Mutations in a nanobody against a bacterial toxin

Target, a bacterial toxin: MKFEWDEAKNSVLKKTRNVCFEDVLVAMSEDRLLDVVPHHNQERYAHQKLFIVKIRAYVYYVPFVEDDEKIFLKNIIPSRKYQKYYTQEKSNG

Starting nanobody, numbered sequentially along the chain: EVQLLESGGGLVQPGGSLRLSCAASGRTDSDYSLAWFRQAPGKERELVSEIDLDGGLYYADSVKGRFTISRDNSKNTLYLQMNSLKPEDTAVYYCNAEDFRSGPPKDYWGQGTLVTVSS

Here is the predicted structure of the unmutated complex.
């Protein structure tokens, strides 16, 4: 399974969010893939799933599509919902 | 550097409606993840609703179908339309903007506006 993305989008993410698709791959290789869920808006984003990943100290969702040969990463969005659910455990406090 | 000021809170009867506003000033040219939080007496602050950087909308289960988050970029204002209010919605409501452009993400908070739902 190969990972691909749009390099123009990747450049925008680096500039505007201080994050890139390579960070997603690193997070996965370092066991920081927290979950895989269907996209919450199937009407607009049909066939998309989300990787839930921790990059540095924050949680992002990463919409992707896949076929038999590849996974195409679409975006990297920070999420307060997932940040709260996956990294701020009251029992760890 | 962004400053946030909430308004629109008040006393309302159960079943009533309120519209909260959050005016942003200062540095408003950055993309922010925008949210409303609330804190009821004796409870921890909780996320009520969010507009993420992709325009995705989130609502806590307790407010789904009753609250609507929106924004007007021409006025740099975030809104929360609250319908069918219940006593359990009583809380101080806070506007939040989070900036991801550089370094660790930075949170900016308003001072809050009180919503009281009581007969």
């Amino acid at each position: 399974m190969k990972f691909e993305w749009d390099e123009a989008k990747n450049s925008v993410l680096k500039k505007t969010r201080n994050v890139c698709f390579e960070d997603v791959l690193v997070a996965m290789s370092e066991d920081r893939l927290l979950d895989v869920v269907p996209h919450h808006n199937q009407e607009r984003y049909a066939h998309q799933k989300l990787f839930i990943v921790k990059i540095r100290a924050y949680v992002y969702y990463v919409p992707f599509v896949e076929d038999d040969e590849k996974i195409f990463l679409k975006n990297i969005i920070p999420s307060r919902k997932y940040q709260k659910y996956y990294t701020q455990e009251k029992s760890n406090g | 550097e962004v400053q946030l000021l909430e308004s629109g809170g008040g006393l309302v009867q159960p079943g009533g409606s309120l519209r909260l506003s959050c005016a942003a000033s200062g540095r408003t040219d950055s993309d922010y993840s925008l949210a409303w939080f609330r804190q009821a007496p004796g409870k921890e602050r909780e996320l009520v609703s969010e507009i993420d950087l992709d325009g995705g909308l989130y609502y806590a289960d307790s407010v789904k179908g009753r609250f609507t988050i929106s924004r007007d970029n021409s006025k740099n204002t975030l809104y929360l339309q609250m319908n069918s209010l219940k006593p359990e919605d009583t809380a101080v409501y806070y506007c939040n903007a989070e900036d991801f452009r550089s370094g660790p993400p930075k949170d900016y908070w308003g001072q809050g506006t009180l919503v009281t739902v009581s007969s």

All structures and binding effects here are computed estimates that only experiments could confirm.

What does Leu34→Ile + Tyr58→Arg do to the nanobody's predicted affinity? In CDR1, Leu34 grazes target Arg80, while the nanobody's Tyr58, in CDR2, rests against target Lys81. It lowers it relative to the parent, the best design so far, which is replaced only when a mutant beats it. Arg58 still meets Lys81, but Ile34 has no steady contact, and nanobody Ala35 and Leu47 lose their packing on Arg80. A positive charge beside a lysine may be unwelcome, though either mutation could be responsible.

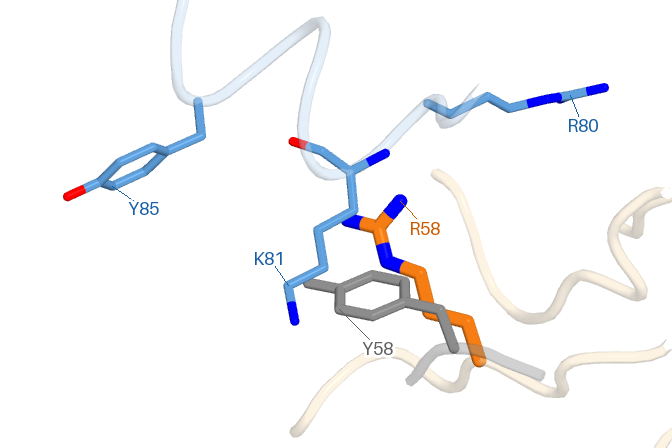
Tyr58→Arg with target Arg80, Lys81 and Tyr85, showing the old side chain in gray, the new in orange and target residues in blue. Throughout, dashed lines are the polar contacts of just the one model drawn; the description keeps to bonds found in a majority of the models.

Does Leu53→Arg + Ser102→Gln make a better or a worse binder? Leu53 in CDR2 packs against target Arg17 and Pro78, and Ser102 in CDR3 brushes target Asn18. A far worse one, by prediction. The mutant finds no reliable binding position. Arginine may clash in charge with Arg17, where leucine offers a compact nonpolar surface.

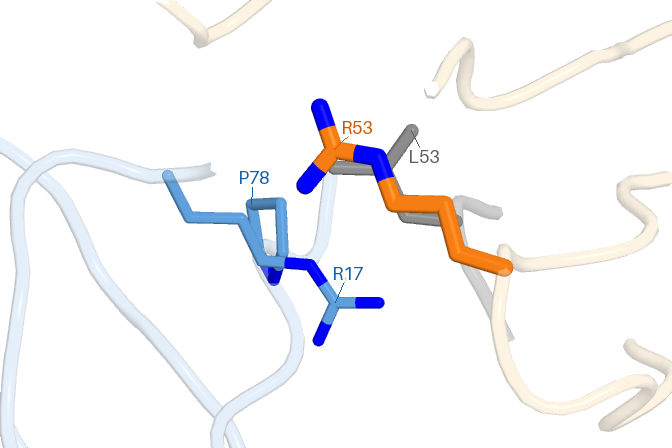
Leu53→Arg with target Arg17 and Pro78.

Which direction does predicted binding move with Ala97→Val + Arg101→Leu? Both are in CDR3, Ala97 just reaching target Arg80 and Arg101 lying against target Thr16. Downward. Val97 and Leu101 keep the same partners, so the contacts do not explain the decline.

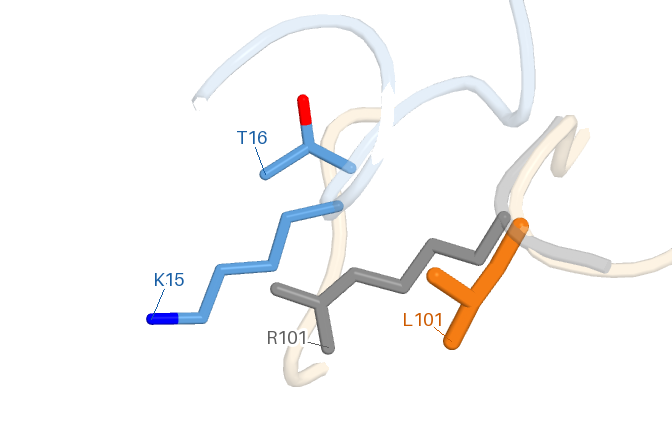
Arg101→Leu with target Lys15 and Thr16.

What does Ser33→Asp + Glu98→Trp do to computed affinity? Ser33 in CDR1 hydrogen-bonds through its backbone to target Arg80. Glu98 in CDR3 forms a salt bridge with Arg80, and both packs against and hydrogen-bonds to target Tyr58. It lowers it. Trp98 spreads over target Tyr58, Pro78, Ser79 and Arg80, but the nanobody shifts. Asp33 makes only glancing contacts, and nanobody Asp52 trades its hydrogen bond to target Tyr61 for one to His40. The bulky ring may gain its contacts at the expense of the overall fit.

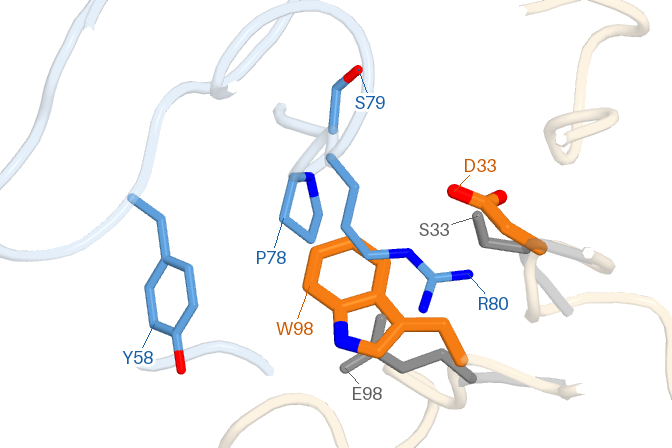
Glu98→Trp and Ser33→Asp with target Tyr58, Pro78, Ser79 and Arg80, the parent overlaid on the new pose.

Is the nanobody a better or a worse binder with Pro105→Ala? This CDR3 proline leans on target Tyr58. A worse one, in the prediction. Ala105 has no lasting contact with the target, so in this parent the smaller residue apparently cannot replace the packing of the proline ring.

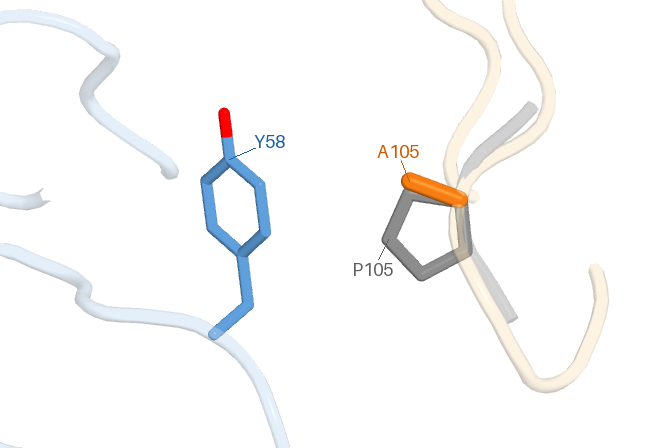
Pro105→Ala with target Tyr58.

Which way does modelled binding move with Leu34→Glu + Glu98→Leu? Leu34 skims target Arg80, while Glu98 has its salt bridge to Arg80 and hydrogen bond to target Tyr58. Nowhere; it stays about level, and the parent is kept. Glu34 also only skims Arg80. Leu98 packs against both of the glutamate's partners, and nanobody Phe100 gains contact with target Arg17. Nonpolar packing may offset the lost polar bonds, suggesting that position 98 need not be acidic.

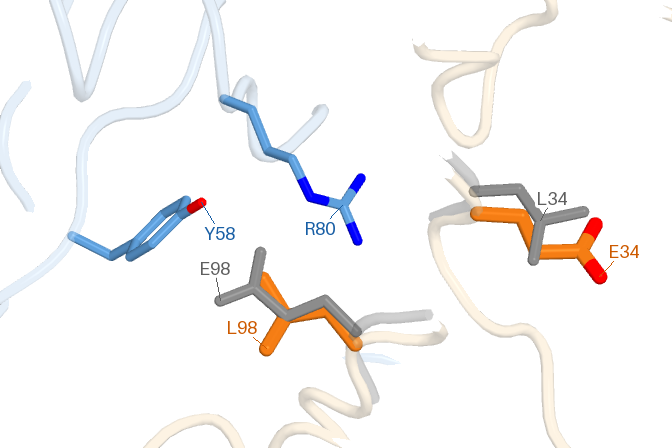
Glu98→Leu and Leu34→Glu with target Tyr58 and Arg80.

What does Ser33→Asp + Pro104→Gly do to expected affinity? Ser33 makes its backbone bond to target Arg80, and Pro104 in CDR3 has no steady target contact. It lowers it sharply. No convincing complex emerges. Glycine may loosen a loop that proline stiffens, or aspartate may fit poorly at 33 despite the positive charge nearby.

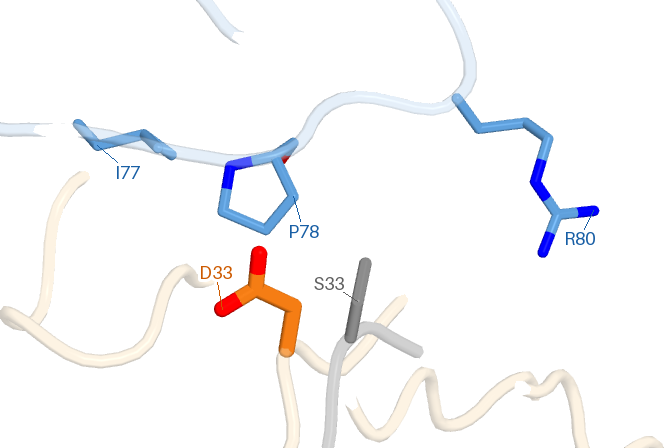
Ser33→Asp with target Ile77, Pro78 and Arg80.

Does Ser33→Val + Leu34→Met give a better or a worse binder? These CDR1 neighbors both meet target Arg80, the serine by a hydrogen bond and the leucine only lightly. A much worse one is predicted. The nanobody cannot be placed with confidence. Branched valine might crowd the space beside Arg80, but the methionine's effect cannot be separated out.

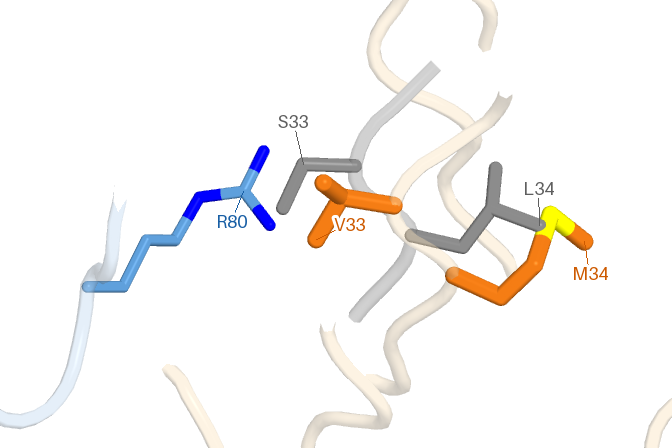
Ser33→Val and Leu34→Met with target Arg80.

Where does computed binding go with Phe100→Tyr + Gly103→Ala? In CDR3, Phe100 sits against target Tyr58 and Pro78, and Gly103 grazes target Asn18. Steeply downward. The binding position becomes uncertain. The added hydroxyl may not suit the phenylalanine's site, or the loop may need a backbone shape that glycine adopts more easily than alanine.

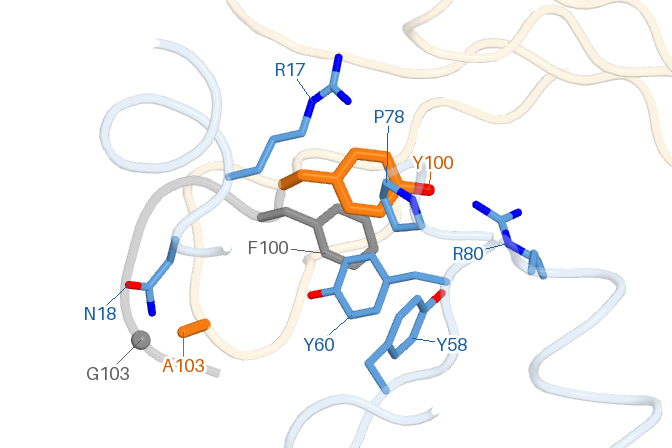
Phe100→Tyr and Gly103→Ala with target Arg17, Asn18, Tyr58 and Pro78.

What does Ser33→Asp + Asp52→Glu do to predicted affinity? Ser33 bonds to target Arg80, while Asp52 in CDR2 hydrogen-bonds to target Tyr61 and packs against Tyr61 and Ile77. It lowers it greatly. Again there is no trustworthy pose. Glutamate keeps the charge but may overreach Tyr61. Asp33 is also suspect, having now appeared in three weaker mutants, though never alone.

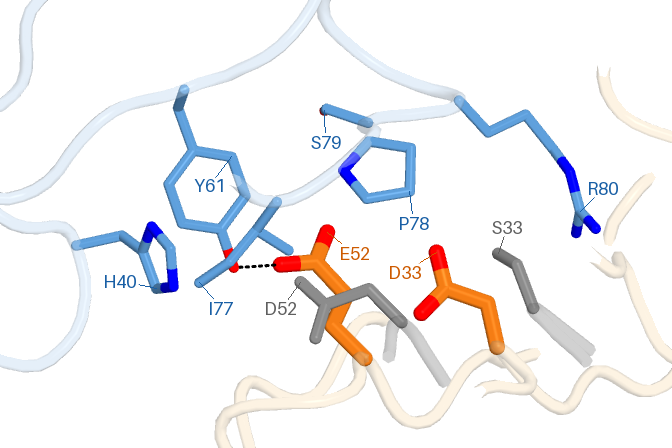
Asp52→Glu and Ser33→Asp with target Tyr61, Ile77 and Arg80.

Does Glu98→Arg + Arg101→Lys make a better or a worse binder? Glu98 links target Arg80 and Tyr58, and Arg101 rests on target Thr16. A better one, by prediction, and this mutant becomes the parent. Lys101 keeps the Thr16 contact. Arg98 packs against target Gly93, at the end of the chain, and hydrogen-bonds to its backbone, while framework Phe37 picks up target Asn92. These contacts may outweigh having a like charge close to Arg80, but neither mutation can be credited alone.

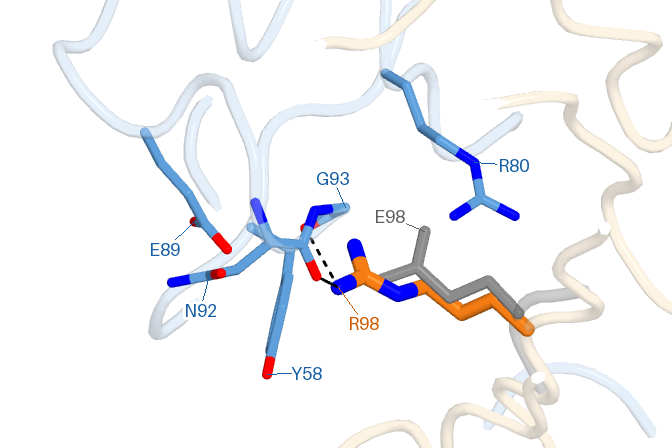
Glu98→Arg with target Tyr58, Arg80, Asn92 and Gly93.

Which direction does modelled binding take with Leu34→Trp + Asp52→Val? Leu34 is at the fringe of target Arg80, and Asp52 contacts target Tyr61 and Ile77. Far downward. Trp34 adds no firm contact, and Val52 keeps only Ile77. Nanobody Asp54 takes over the hydrogen bond to Tyr61, but the contacts with target Asn92 and Gly93 vanish. Valine's inability to make the side-chain bond may matter, as may the tryptophan's bulk.

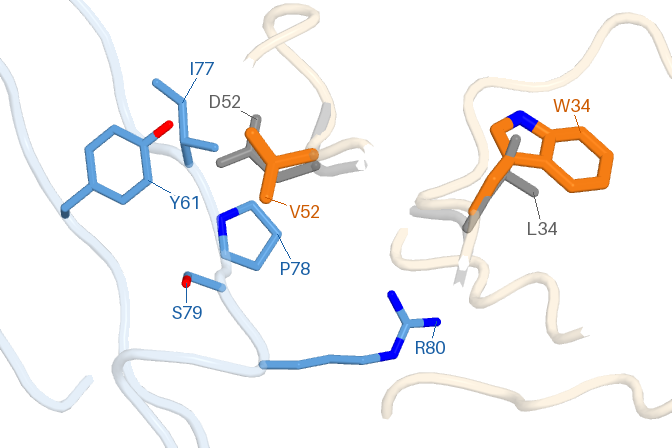
Asp52→Val and Leu34→Trp with target Tyr61, Ile77 and Arg80.

What does Ser33→Ala + Asp54→Gly do to computed affinity? In this parent, Ser33 hydrogen-bonds to target Arg80 through both backbone and side chain, and Asp54 in CDR2 packs against target Ile77. It raises it, and both mutations are carried forward. Ala33 now only brushes Arg80, Gly54 lightly meets target Tyr61 and Ile77, and nanobody Ala35 loses its packing on Arg80. The contacts do not account for the gain. Perhaps glycine eases the CDR2 turn, or less polar surface has to shed water.

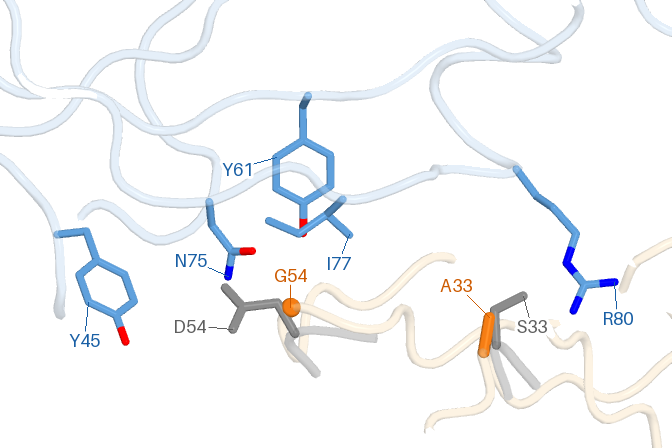
Asp54→Gly and Ser33→Ala with target Tyr61, Ile77 and Arg80.

Is the present parent a better or a worse binder with Pro105→Ala? The proline still lies against target Tyr58. A better one is predicted, and it becomes the new parent. Ala105 packs against Tyr58 and makes a backbone hydrogen bond to it, and nanobody Phe100 also gains contact with that ring. Unlike proline, alanine has a backbone NH to donate. The same mutation hurt the starting design, so the intervening changes probably position the loop to use it.

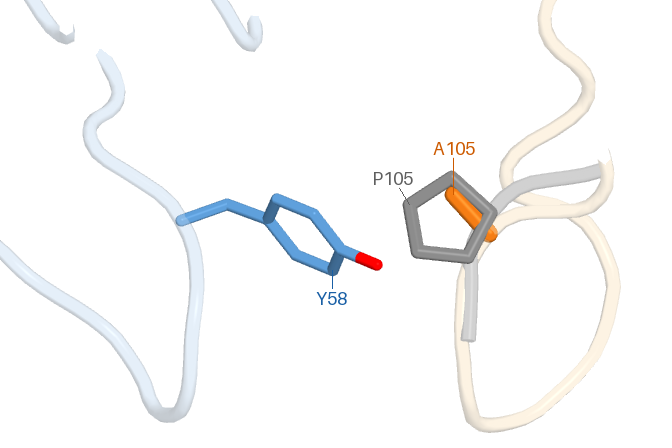
Pro105→Ala with target Tyr58.

Which way does expected binding move with Glu50→Arg? This CDR2 glutamate packs against target Arg80, forms a salt bridge with it and hydrogen-bonds to its backbone. Sharply downward. No dependable pose remains. As the only change, this mutation carries the blame, most likely because it replaces a closely fitted charge pair with repulsion.

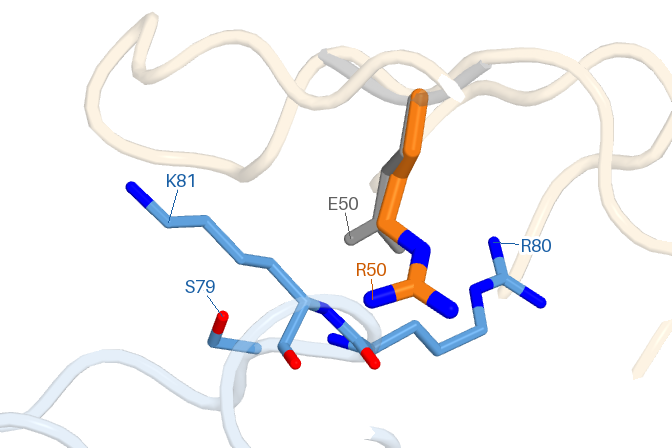
Glu50→Arg overlaid on the parent's pose, with target Ser79, Arg80 and Lys81.

What does Asp31→Tyr + Ala105→Gly do to predicted affinity? Asp31 in CDR1 grazes target Thr16, and Ala105 both packs on and bonds to target Tyr58. It lowers it. Tyr31 finds no steady partner, and Gly105 only skims Tyr58. The backbone bond passes to nanobody Pro104, and Arg98 loses packing against target Arg80. Alanine's methyl group may help seat the loop, although the tyrosine could also contribute to the loss.

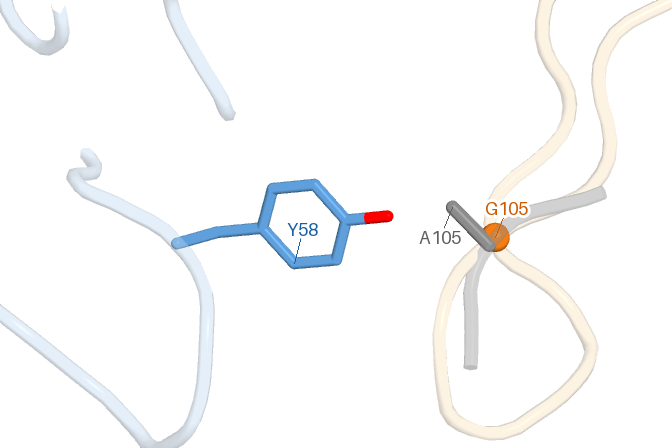
Ala105→Gly with target Tyr58.

Does Asp52→Thr + Phe100→Tyr produce a better or a worse binder? Asp52 holds target Tyr61 and Ile77, while Phe100 nestles against target Arg17, Tyr58 and Pro78. A far worse one, as modelled. The nanobody docks differently, with Thr52 hydrogen-bonded to target Asp35 and Tyr100 against target Leu33, Val36 and Phe51. Changing two well-placed residues probably undermines the original arrangement, and the new contacts do not compensate.

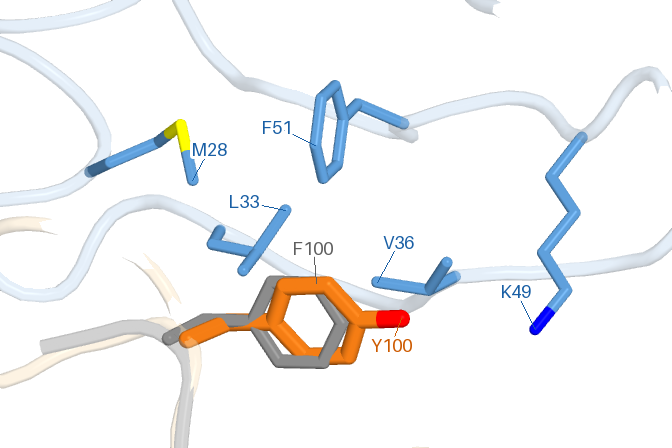
Phe100→Tyr with target Leu33, Val36 and Phe51, the parent overlaid on the new pose.

Which direction does computed binding move with Leu53→Trp + Ser102→Lys? Leu53 lies against target Arg17 and Pro78, and Ser102 brushes target Asn18. A long way downward. Trp53 keeps both partners and adds target Ile77, Lys102 still brushes Asn18, and nanobody Asp31 gains a salt bridge with Arg17. The contacts do not explain the drop, though a cramped tryptophan or another positive charge near this basic patch could.

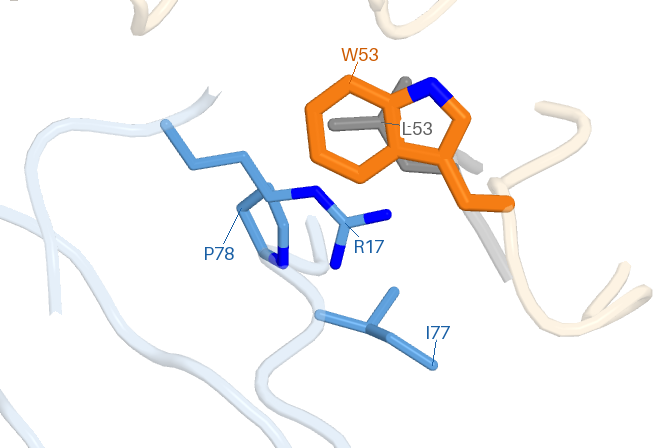
Leu53→Trp with target Arg17, Ile77 and Pro78.

The best design carries Ser33→Ala + Asp54→Gly + Glu98→Arg + Arg101→Lys + Pro105→Ala. It is predicted to bind far better than the starting nanobody, with a confidently modelled interface.

Final sequence: EVQLLESGGGLVQPGGSLRLSCAASGRTDSDYALAWFRQAPGKERELVSEIDLGGGLYYADSVKGRFTISRDNSKNTLYLQMNSLKPEDTAVYYCNARDFKSGPAKDYWGQGTLVTVSS

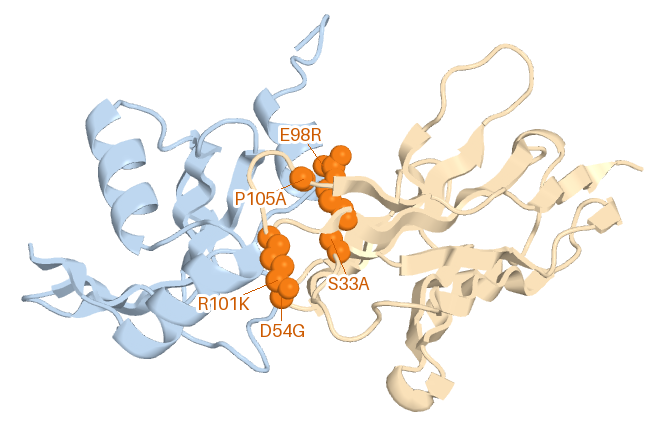
The final complex, with the target in pale blue, the nanobody in pale orange and side chains that differ from the start as orange spheres.

The predictions favor a binder built around target Arg80. In the final nanobody, Glu50 and Asp107 form salt bridges with it, Asn96 hydrogen-bonds to it, and Phe37 and Arg98 pack against it. Position 50 appears to need its acid, whereas 98 accepts leucine or arginine in the combinations tried.

Around that center, they favor a short acid at nanobody position 52 for target Tyr61 and Ile77, leucine at 53 for Arg17 and Pro78, and phenylalanine at 100 for Arg17, Tyr58 and Pro78. The nanobody's Tyr58 covers target Lys81, and its Lys101 meets Thr16. Small residues at 33 and 54 do well together, and alanine at 105 suits target Tyr58 once the other four mutations are present.

The clearest thing to avoid is a positive charge at 50. The predictions also disfavor aspartate or valine at 33, replacing Asp52, larger residues at 53, tyrosine at 100 and glycine at 104 or 105, although each of these was tried only alongside another mutation.